# Side-chain swaps in an antibody Fv against a Campylobacterales DNA-binding protein

The target was a DNA-binding protein from Campylobacterales, or possibly one domain of it: MTSQEYFEFKNLLLEQKELLKMMVPKKASVSYLAEATGKSRQAIRQFLLSNYVPEVDYWLEGGKMFVSQKTAVAILTRSSK

The starting Fv, numbered sequentially along each chain, was: VH: EVHLQQSGPELVKPGASVKMSCKTSGYDFTEHSMHWMKQSHGKSLEWIGGINPEDGETTYNQKFKVRATLTVGRSSSTAYMDLRSLTSEDSAVYYCVRGMGRYSSVFDVWGAGTTVTVSS VL: DIVLTQSPGSLTVSLGQRATISCRASESLTAEDISVLHWYQQKPGQSPKLLIYRASELDFGIPARFNGSGSGTDFALTINPVEADDVATYFCQQSLKSPVTFGGGTKLEIK

Predicted complex (target, then binder):
């Protein structure tokens, strides 16, 4: 990969990430993430419990688990590889 | 050194309005929700509402929604509550309170309170 | 609204003994295996202070003699051993559903 090809590839990835932020809700449900990644709700939940900060990155509202937009984008970009 | 500095005591007549302030320091104002609580003379606490300082989005206890307005000044890192149409039942201490995160209702830092006295 | 009922309304204990304060919710506070019940201490003349969140997590700087337990509708705050500095009113609070609600408080006194 040439230096020019590397920079072009990096810029495309950054653009993809910005587009995901435009499409992702400010507060994302665990169900939304499960559907978007193709993983089970339980898998998403366990990933959050193991890797993210409660009450900051994820929380409960009305008995449902929600995730911040920043955290949701991070999960979506990691899953799309 | 997180600090919530509340405005001073208020003595008002029935029917008046008050606007109290909560100036914050020692943390990123936009990363934590801000909430307001009412406590009548050492009794239980009532949640009035919360505000997200980043976008100004508010959530109210329906009991207070008609008479309370929550706002923020992001450049001054200050939260405000305007409470209108006061009666003697509104005589209480009012706290501003920080949420643990932007959307959290776990209240990790409390102001010292603003005493409001409504005298007939 | 979710009603939180604390018991007892007040209790008096000797220094060095165990104090147990109960909070009962009108509906389960446990969702996704997370219990969103929190405890606060309010010393005379002061504002409330967070002790415990999510039923059992101690806030930073809170002594280990404070312990939170329970799930579903039944929760407890245990102070063991009780020290003179613990004279205060204790409140539980739920964050499962809007509006956020508090228990009526339990006043702890030392004999």
């Amino acid at each position: 990969m040439t230096s020019q090809e590397y920079f072009e590839f990096k810029n495309l990835l950054l653009e993809q990430k910005e587009l995901l932020k435009m499409m992702v809700p400010k507060k994302a449900s665990v169900s939304y993430l499960a559907e978007a990644t193709g993983k089970s709700r339980q898998a998403i939940r366990q990933f959050l419990l193991s890797n993210y900060v409660p009450e900051v990155d994820y929380w409960l509202e009305g008995g449902k688990m929600f995730v911040s937009q920043k955290t949701a984008v991070a999960i979506l970009t990691r899953s799309s590889k | 050194e997180v600090h919530l500095q509340q405005s001073g005591p208020e003595l008002v007549k029935p029917g008046a309005s008050v606007k109290m302030s909560c100036k914050t320091s020692g943390y990123d104002f936009t990363e934590h929700s801000m909430h307001w609580m009412k406590q009548s003379h050492g009794k239980s606490l009532e949640w009035i509402g919360g505000i997200n300082p980043e976008d100004g989005e508010t959530t109210y206890n329906q009991k207070f929604k008609v008479r309370a307005t929550l706002t923020v000044g992001r450049s001054s890192s200050t939260a405000y509550m305007d409470l209108r149409s006061l009666t003697s039942e509104d005589s209480a201490v009012y706290y501003c309170v920080r949420g643990m995160g932007r959307y959290s209702s776990v209240f990790d830092v409390w102001g010292a309170g603003t005493t409001v006295t409504v005298s007939s | 609204d979710i009603v939180l009922t604390q018991s007892p309304g007040s209790l008096t204990v000797s220094l060095g003994q165990r104090a147990t304060i109960s909070c009962r919710a009108s509906e389960s506070l446990t969702a996704e295996d997370i219990s969103v019940l929190h405890w606060y201490q309010q010393k005379p003349g002061q504002s409330p202070k967070l002790l415990i969140y999510r039923a059992s997590e101690l806030d930073f700087g809170i002594p280990a003699r404070f312990n939170g337990s329970g799930s579903g509708t039944d929760f407890a705050l245990t102070i063991n051993p009780v020290e003179a500095d613990d004279v205060a009113t204790y409140f539980c609070q739920q964050s499962l559903k809007s509006p956020v609600t508090f228990g009526g408080g339990t006043k702890l006194e030392i004999k």

All structures and binding outcomes described here came from prediction, and none was measured.

## The light-chain loops and heavy CDR-H3

Step 1 applied light A31L/E32D/R54Y to the starting design, the initial reference. Light A31 had rested against target G63 and light R54 against target P54. Light E32 had formed salt bridges with target R41 and R45, made a backbone hydrogen bond to R45 and lain against L60 and M65. Predicted affinity decreased sharply, and the variant could not be placed reliably on the target. The shorter aspartate may have failed to reach the arginines, although either of the other swaps could have been responsible.

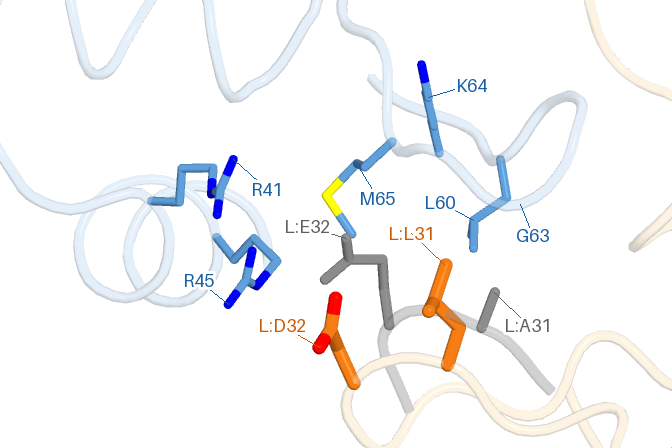
Light E32D and A31L with target R41, R45, L60, G63, K64 and M65, showing old side chains in gray, new ones in orange and target residues in blue. Only one of the repeated predictions is pictured each time, with dashes for its possible hydrogen bonds; some don't hold up in repeat predictions, and the text doesn't count them.

Step 2 combined heavy G101H/S105T with light S95N. The old residues had made only glancing contacts: heavy G101 with target E55 and V56, heavy S105 with target E55, and light S95 with target L60. The variant ranked far worse and yielded no dependable binding geometry. Each swap added bulk close to the target, so crowding or a distorted loop was a plausible cause.

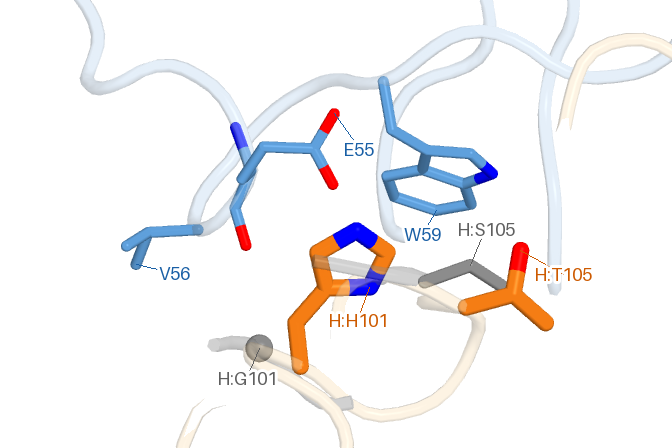
Heavy G101H and S105T with target E55, V56 and W59.

Step 3 made the single swap light K97M in CDR-L3, where the lysine had only grazed target G62. Predicted affinity increased, and the variant became the reference. The methionine settled against G62. Glycine leaves the backbone exposed, and a flexible, uncharged side chain probably covered that surface more readily than a lysine, whose charged tip prefers water.

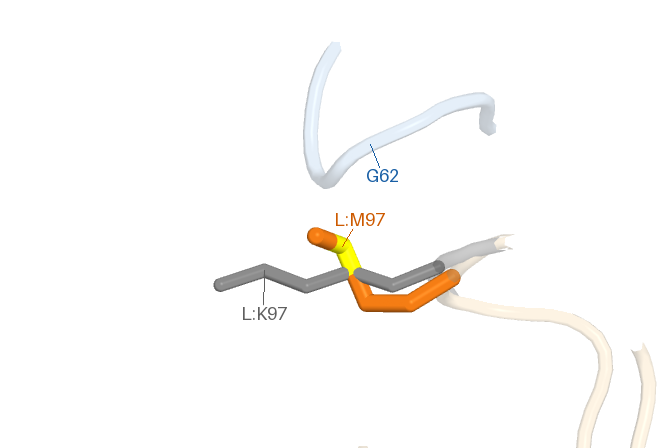
Light K97M with target G62.

In step 4, light S95I replaced a serine that had brushed target L60. This design ranked worse and was set aside. The isoleucine made only marginal contact with target E55, while light R54 lost the packing against E55 that it had in the reference. The branched side chain may have shifted neighboring loops without adding useful contact of its own.

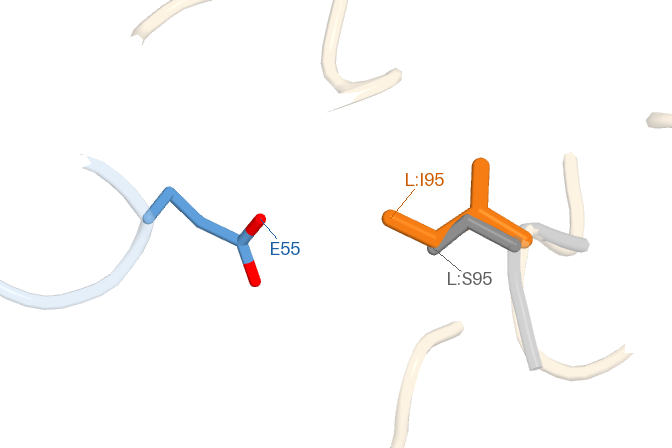
Light S95I with target E55.

## Heavy CDR-H3 at target W59 and E55

Step 5 introduced heavy Y103Q at a tyrosine that had lain against target K27 and W59. A large decrease in predicted affinity followed. The glutamine still met W59 but no longer packed against K27, and a salt bridge between heavy D55 and target K26 disappeared. The aromatic ring had probably offered the tryptophan and the lysine's hydrocarbon stem a broad surface that a narrower, polar amide could not match.

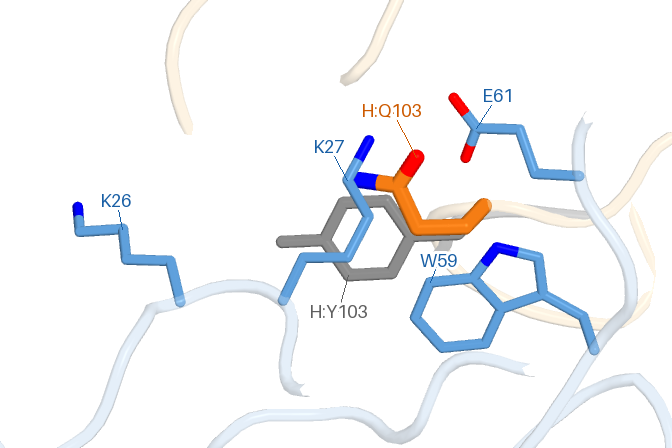
Heavy Y103Q with target K26, K27, W59 and E61.

Step 6 tested heavy S104D, at a serine that had sat against target E55 and hydrogen-bonded to it. The design ranked far worse, with no trustworthy model of the complex. The likely reason was that a small hydrogen-bond donor had given way to a carboxylate, which would repel the glutamate.

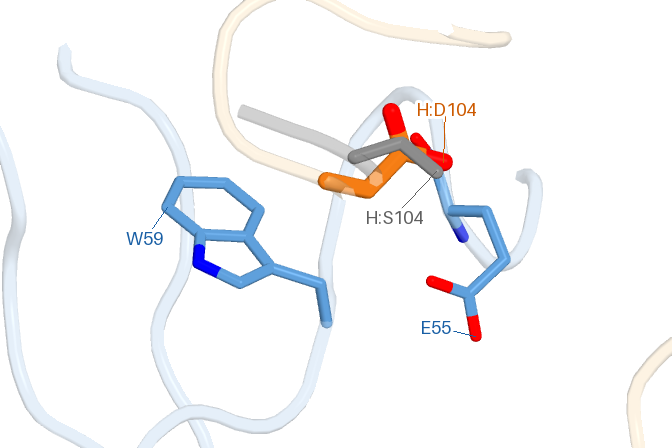
Heavy S104D with target E55 and W59.

## The light-chain contacts and heavy CDR-H1

Step 7 made light E32D/R54P/L96V. Light E32 had paired with target R41 and R45 and touched L60 and M65, light R54 had leaned on target P54 and E55, and light L96 had shared a backbone hydrogen bond with target G62. Predicted affinity decreased steeply, and the Fv's position on the target became uncertain. Light E32D was common to this step and step 1, which suggested that side-chain length mattered there. However, both steps also removed light R54, and proline could have strained the loop, so the cause remained open.

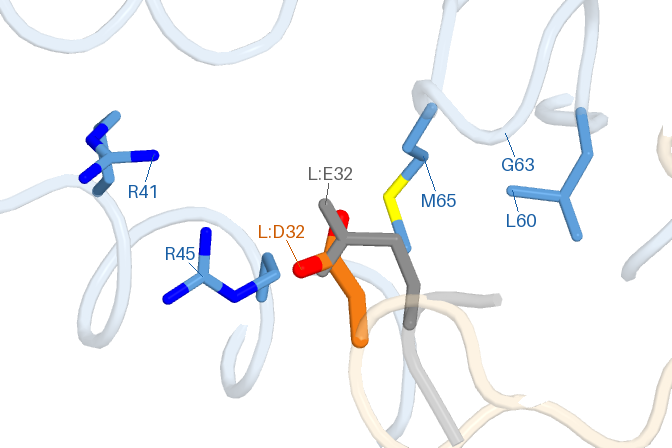
Light E32D with target R41, R45, L60, G63 and M65.

In step 8, heavy E31D shortened a CDR-H1 residue that had no persistent contact with the target. The ranking was essentially unchanged, and the reference was kept. The aspartate did not engage the target either. The salt bridge from heavy D55 to target K26 was lost without evident cost, suggesting that the decrease in step 5 owed more to the missing ring.

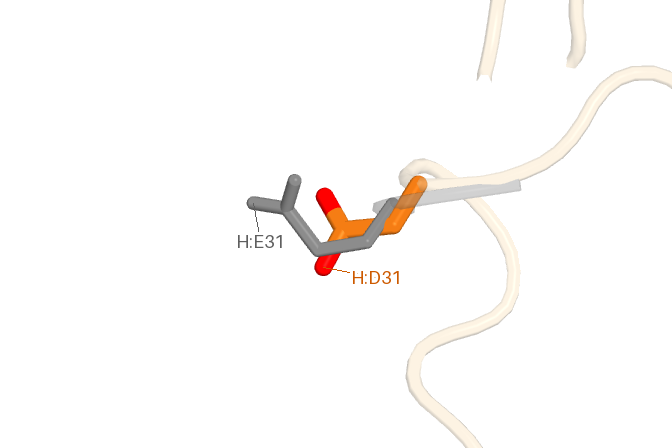
Heavy E31D, with no target residue near enough to draw.

Step 9, light D33E, lengthened an aspartate that had formed a salt bridge with target R45. Predicted affinity held level, and the swap was not adopted. The glutamate preserved the salt bridge and also lay against R45, while heavy D55 again parted from target K26. Either acid appeared able to serve the arginine from this position.

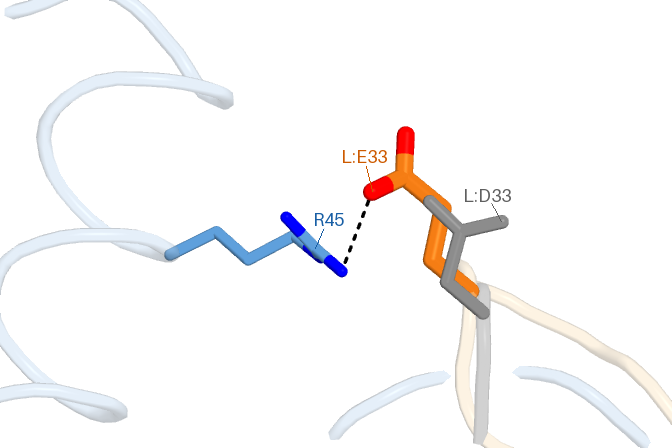
Light D33E with target R45.

Step 10 brought in light T30F/V36A/E57S. Light V36 had skimmed target E55 and L60, whereas light T30 and E57 had no lasting target contact. The variant ranked better and became the reference, with light K97M retained. Light A36 only grazed target L60, and the other new residues made no stable contact, but their neighbors changed. Light E32 gained packing against target K64, light I34 gained packing against target Y58, and light R54 exchanged its contact with target E55 for a hydrogen bond to Y58. The benefit was therefore probably indirect, arising from a reseating of the light-chain loops, and could not be assigned to any one swap.

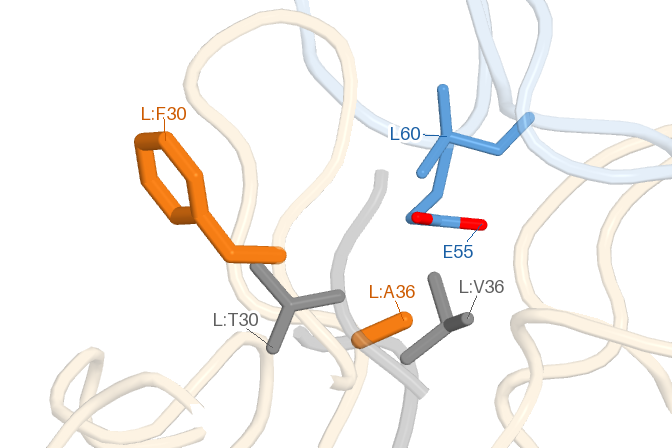
Light V36A and T30F with target E55 and L60.

## The periphery of the binding site

Step 11 removed a charge from CDR-L2 with light D59A, at a residue that had not engaged the target. The design ranked about level with the reference, which stayed in place. The alanine also found no partner, so the charge appeared to matter little.

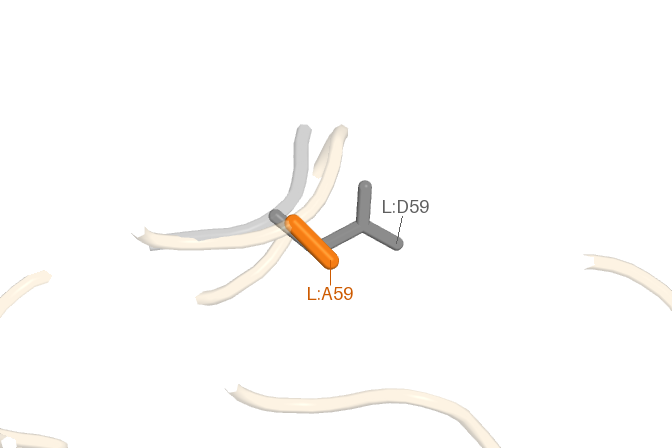
Light D59A, with no target residue within drawing range.

Step 12 joined heavy S33N/R102K to light D59A. None of the old residues had touched the target consistently. There was no appreciable change in predicted affinity, and the swaps were dropped. The replacements formed no regular contacts. Although heavy R102 adjoined heavy Y103 in sequence, its side chain presumably pointed away from the target.

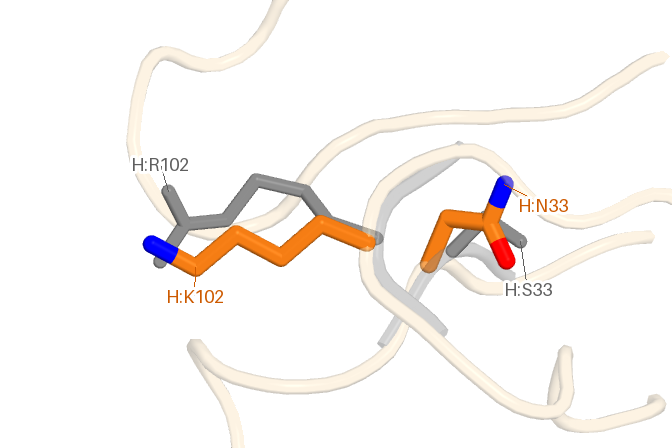
Heavy S33N and R102K, with no target residue close enough to show.

Step 13 paired heavy E31D/G56D with light V100P, all at positions without sustained target contact. The variant ranked about the same and was not carried forward. The new residues stayed out of the interface, and the loops seemed to accommodate both the added charge and the proline.

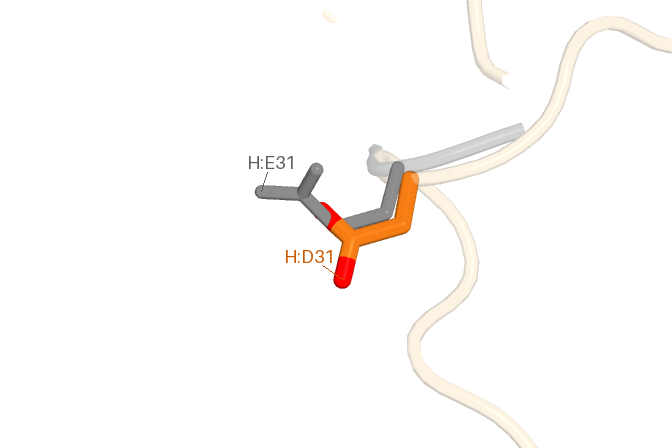
Heavy E31D, with the target too distant to draw.

Step 14 made heavy D28T/E31D/N52I in CDR-H1 and CDR-H2, where the old residues had no stable target partners. Predicted affinity was again about unchanged, and the reference stood. No new contact formed, even from the isoleucine, probably because these positions lay too far from the target for added hydrophobic surface to be buried against it.

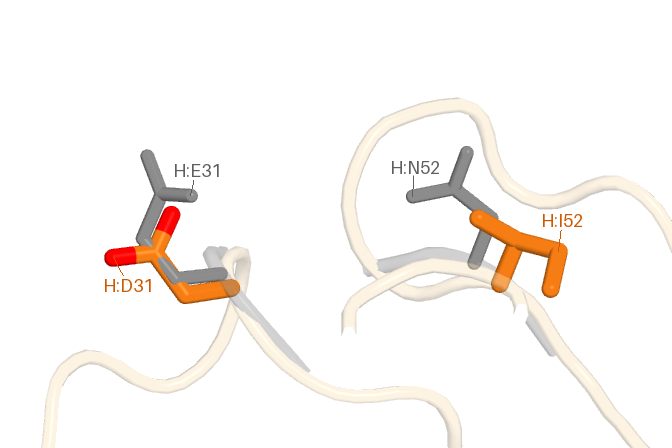
Heavy N52I and E31D, with no target residue near enough to appear.

## CDR-L1 and the CDR3 loops

Step 15 combined heavy V106A with light I34L/A36L. Heavy V106 had rested on target E55, light I34 had nestled against target L49, Y58 and L60, and light A36 had lightly touched target L60. The design ranked far worse, and no reliable bound arrangement emerged. All the residues remained hydrophobic, so size and shape were the likely issue. Lost packing at heavy 106, altered branching at light 34 or excess bulk at light 36 could each have contributed.

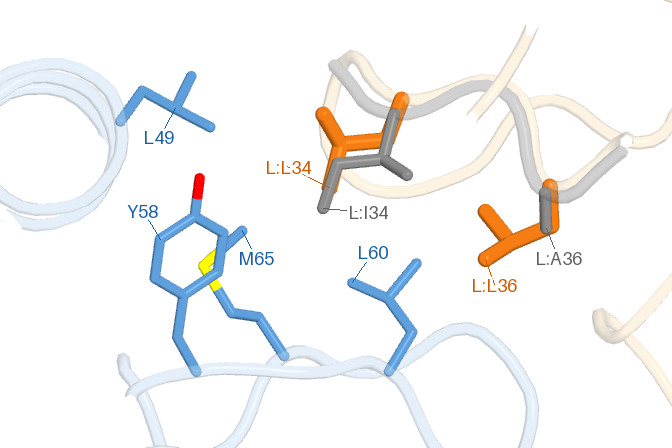
Light I34L and A36L with target L49, Y58, L60 and M65.

Step 16 made heavy S104N together with light E32K/D33L. Heavy S104 had hydrogen-bonded to target E55. Light E32 had bridged target R41 and R45 while lying against L60, K64 and M65, and light D33 had paired with target R45, hydrogen-bonded to Q46 and touched L49. Predicted affinity decreased greatly, and the complex could not be modelled with confidence. Removing both acids and placing a lysine beside the arginines probably turned attraction into repulsion, though the larger residue at heavy 104 may also have interfered.

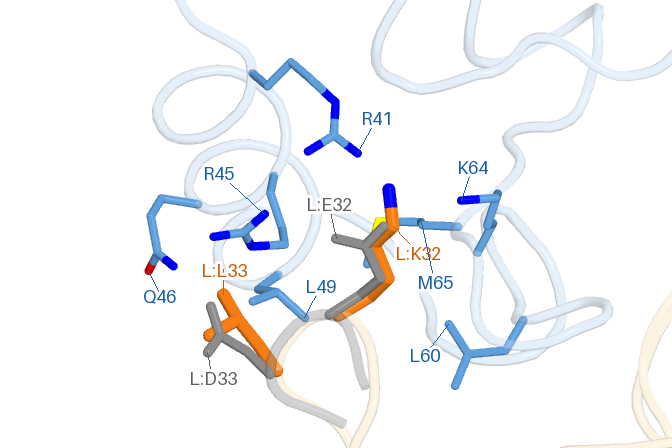
Light E32K and D33L, overlaid on the earlier design's pose, with target R41, R45, Q46, L49, L60, K64 and M65.

Step 17 tested heavy S105T alone, at a serine in faint contact with target E55. The ranking hardly moved, and the reference was retained. The threonine touched E55 just as faintly. Its extra methyl group was evidently tolerated, which pointed to heavy G101H, light S95N or both as the likelier source of the decrease in step 2.

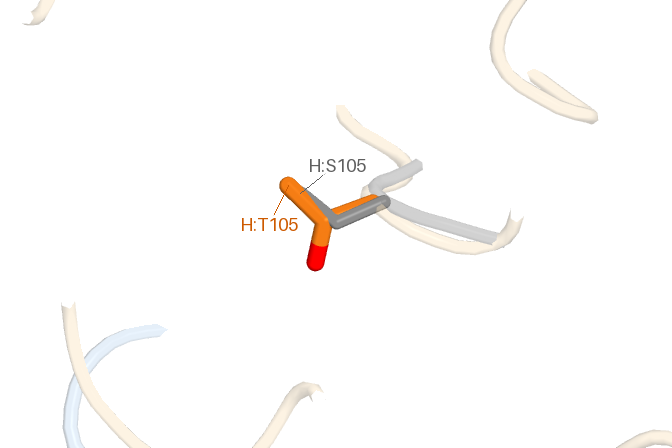
Heavy S105T, with no target residue close enough to draw.

In step 18, light V100P was made by itself, at a CDR-L3 valine with no enduring target contact. Predicted affinity remained about the same, and the swap was not kept. The proline likewise stayed clear of the target, consistent with step 13.

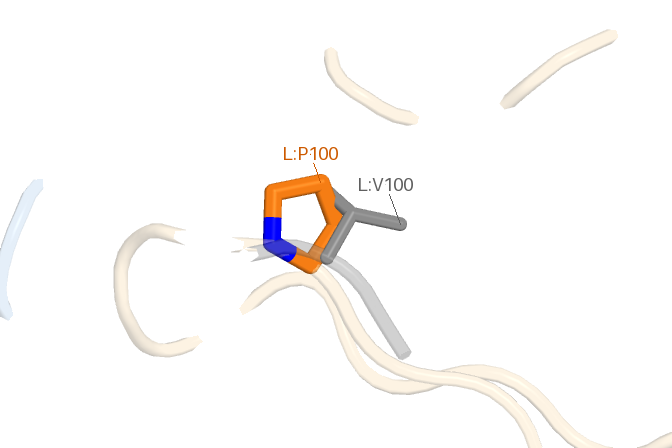
Light V100P, with no target residue near enough to show.

## The complete interface

The best design was the reference from step 10, carrying light T30F/V36A/E57S/K97M and an unaltered heavy chain. It ranked far better than the starting design, and its interface was predicted with moderate confidence.

Its sequence was: VH: EVHLQQSGPELVKPGASVKMSCKTSGYDFTEHSMHWMKQSHGKSLEWIGGINPEDGETTYNQKFKVRATLTVGRSSSTAYMDLRSLTSEDSAVYYCVRGMGRYSSVFDVWGAGTTVTVSS VL: DIVLTQSPGSLTVSLGQRATISCRASESLFAEDISALHWYQQKPGQSPKLLIYRASSLDFGIPARFNGSGSGTDFALTINPVEADDVATYFCQQSLMSPVTFGGGTKLEIK

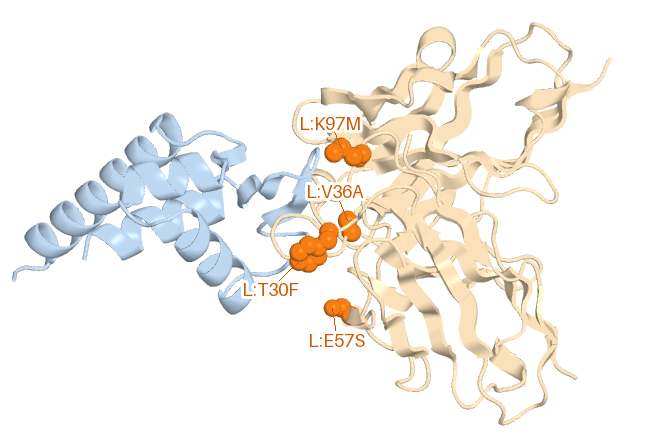
The whole final complex, with the target in pale blue, the binder in pale orange and the side chains that differ from the start as orange spheres.

On the light chain, the predictions favored acids facing target R41 and R45: glutamate at light 32, which was only ever changed alongside other residues, and either aspartate or glutamate at light 33. Beside them, light I34 covered the hydrophobic patch of target L49, Y58 and L60, with a small residue at light 36 and with light R54 reaching target P54 and Y58. The target's G62–G63 loop was held by backbone hydrogen bonds from light L96, and methionine was preferred to lysine at light 97.

On the heavy chain, the predictions favored an aromatic ring at heavy 103 against target K27 and W59, and a small, neutral hydrogen-bond donor at heavy 104 for target E55. Heavy M100, heavy V106 and the backbone of heavy G101 completed the setting around that glutamate.

The single swaps argued against an acid at heavy 104, glutamine at heavy 103 and a bulky, branched residue at light 95. Less directly, the combined swaps argued against removing or reversing the acidic charges at light 32 and 33, or reshaping the hydrophobic contacts near target L60. Peripheral swaps mostly left predicted affinity unchanged, and the designs that ranked better kept the central contact residues while adding packing around them.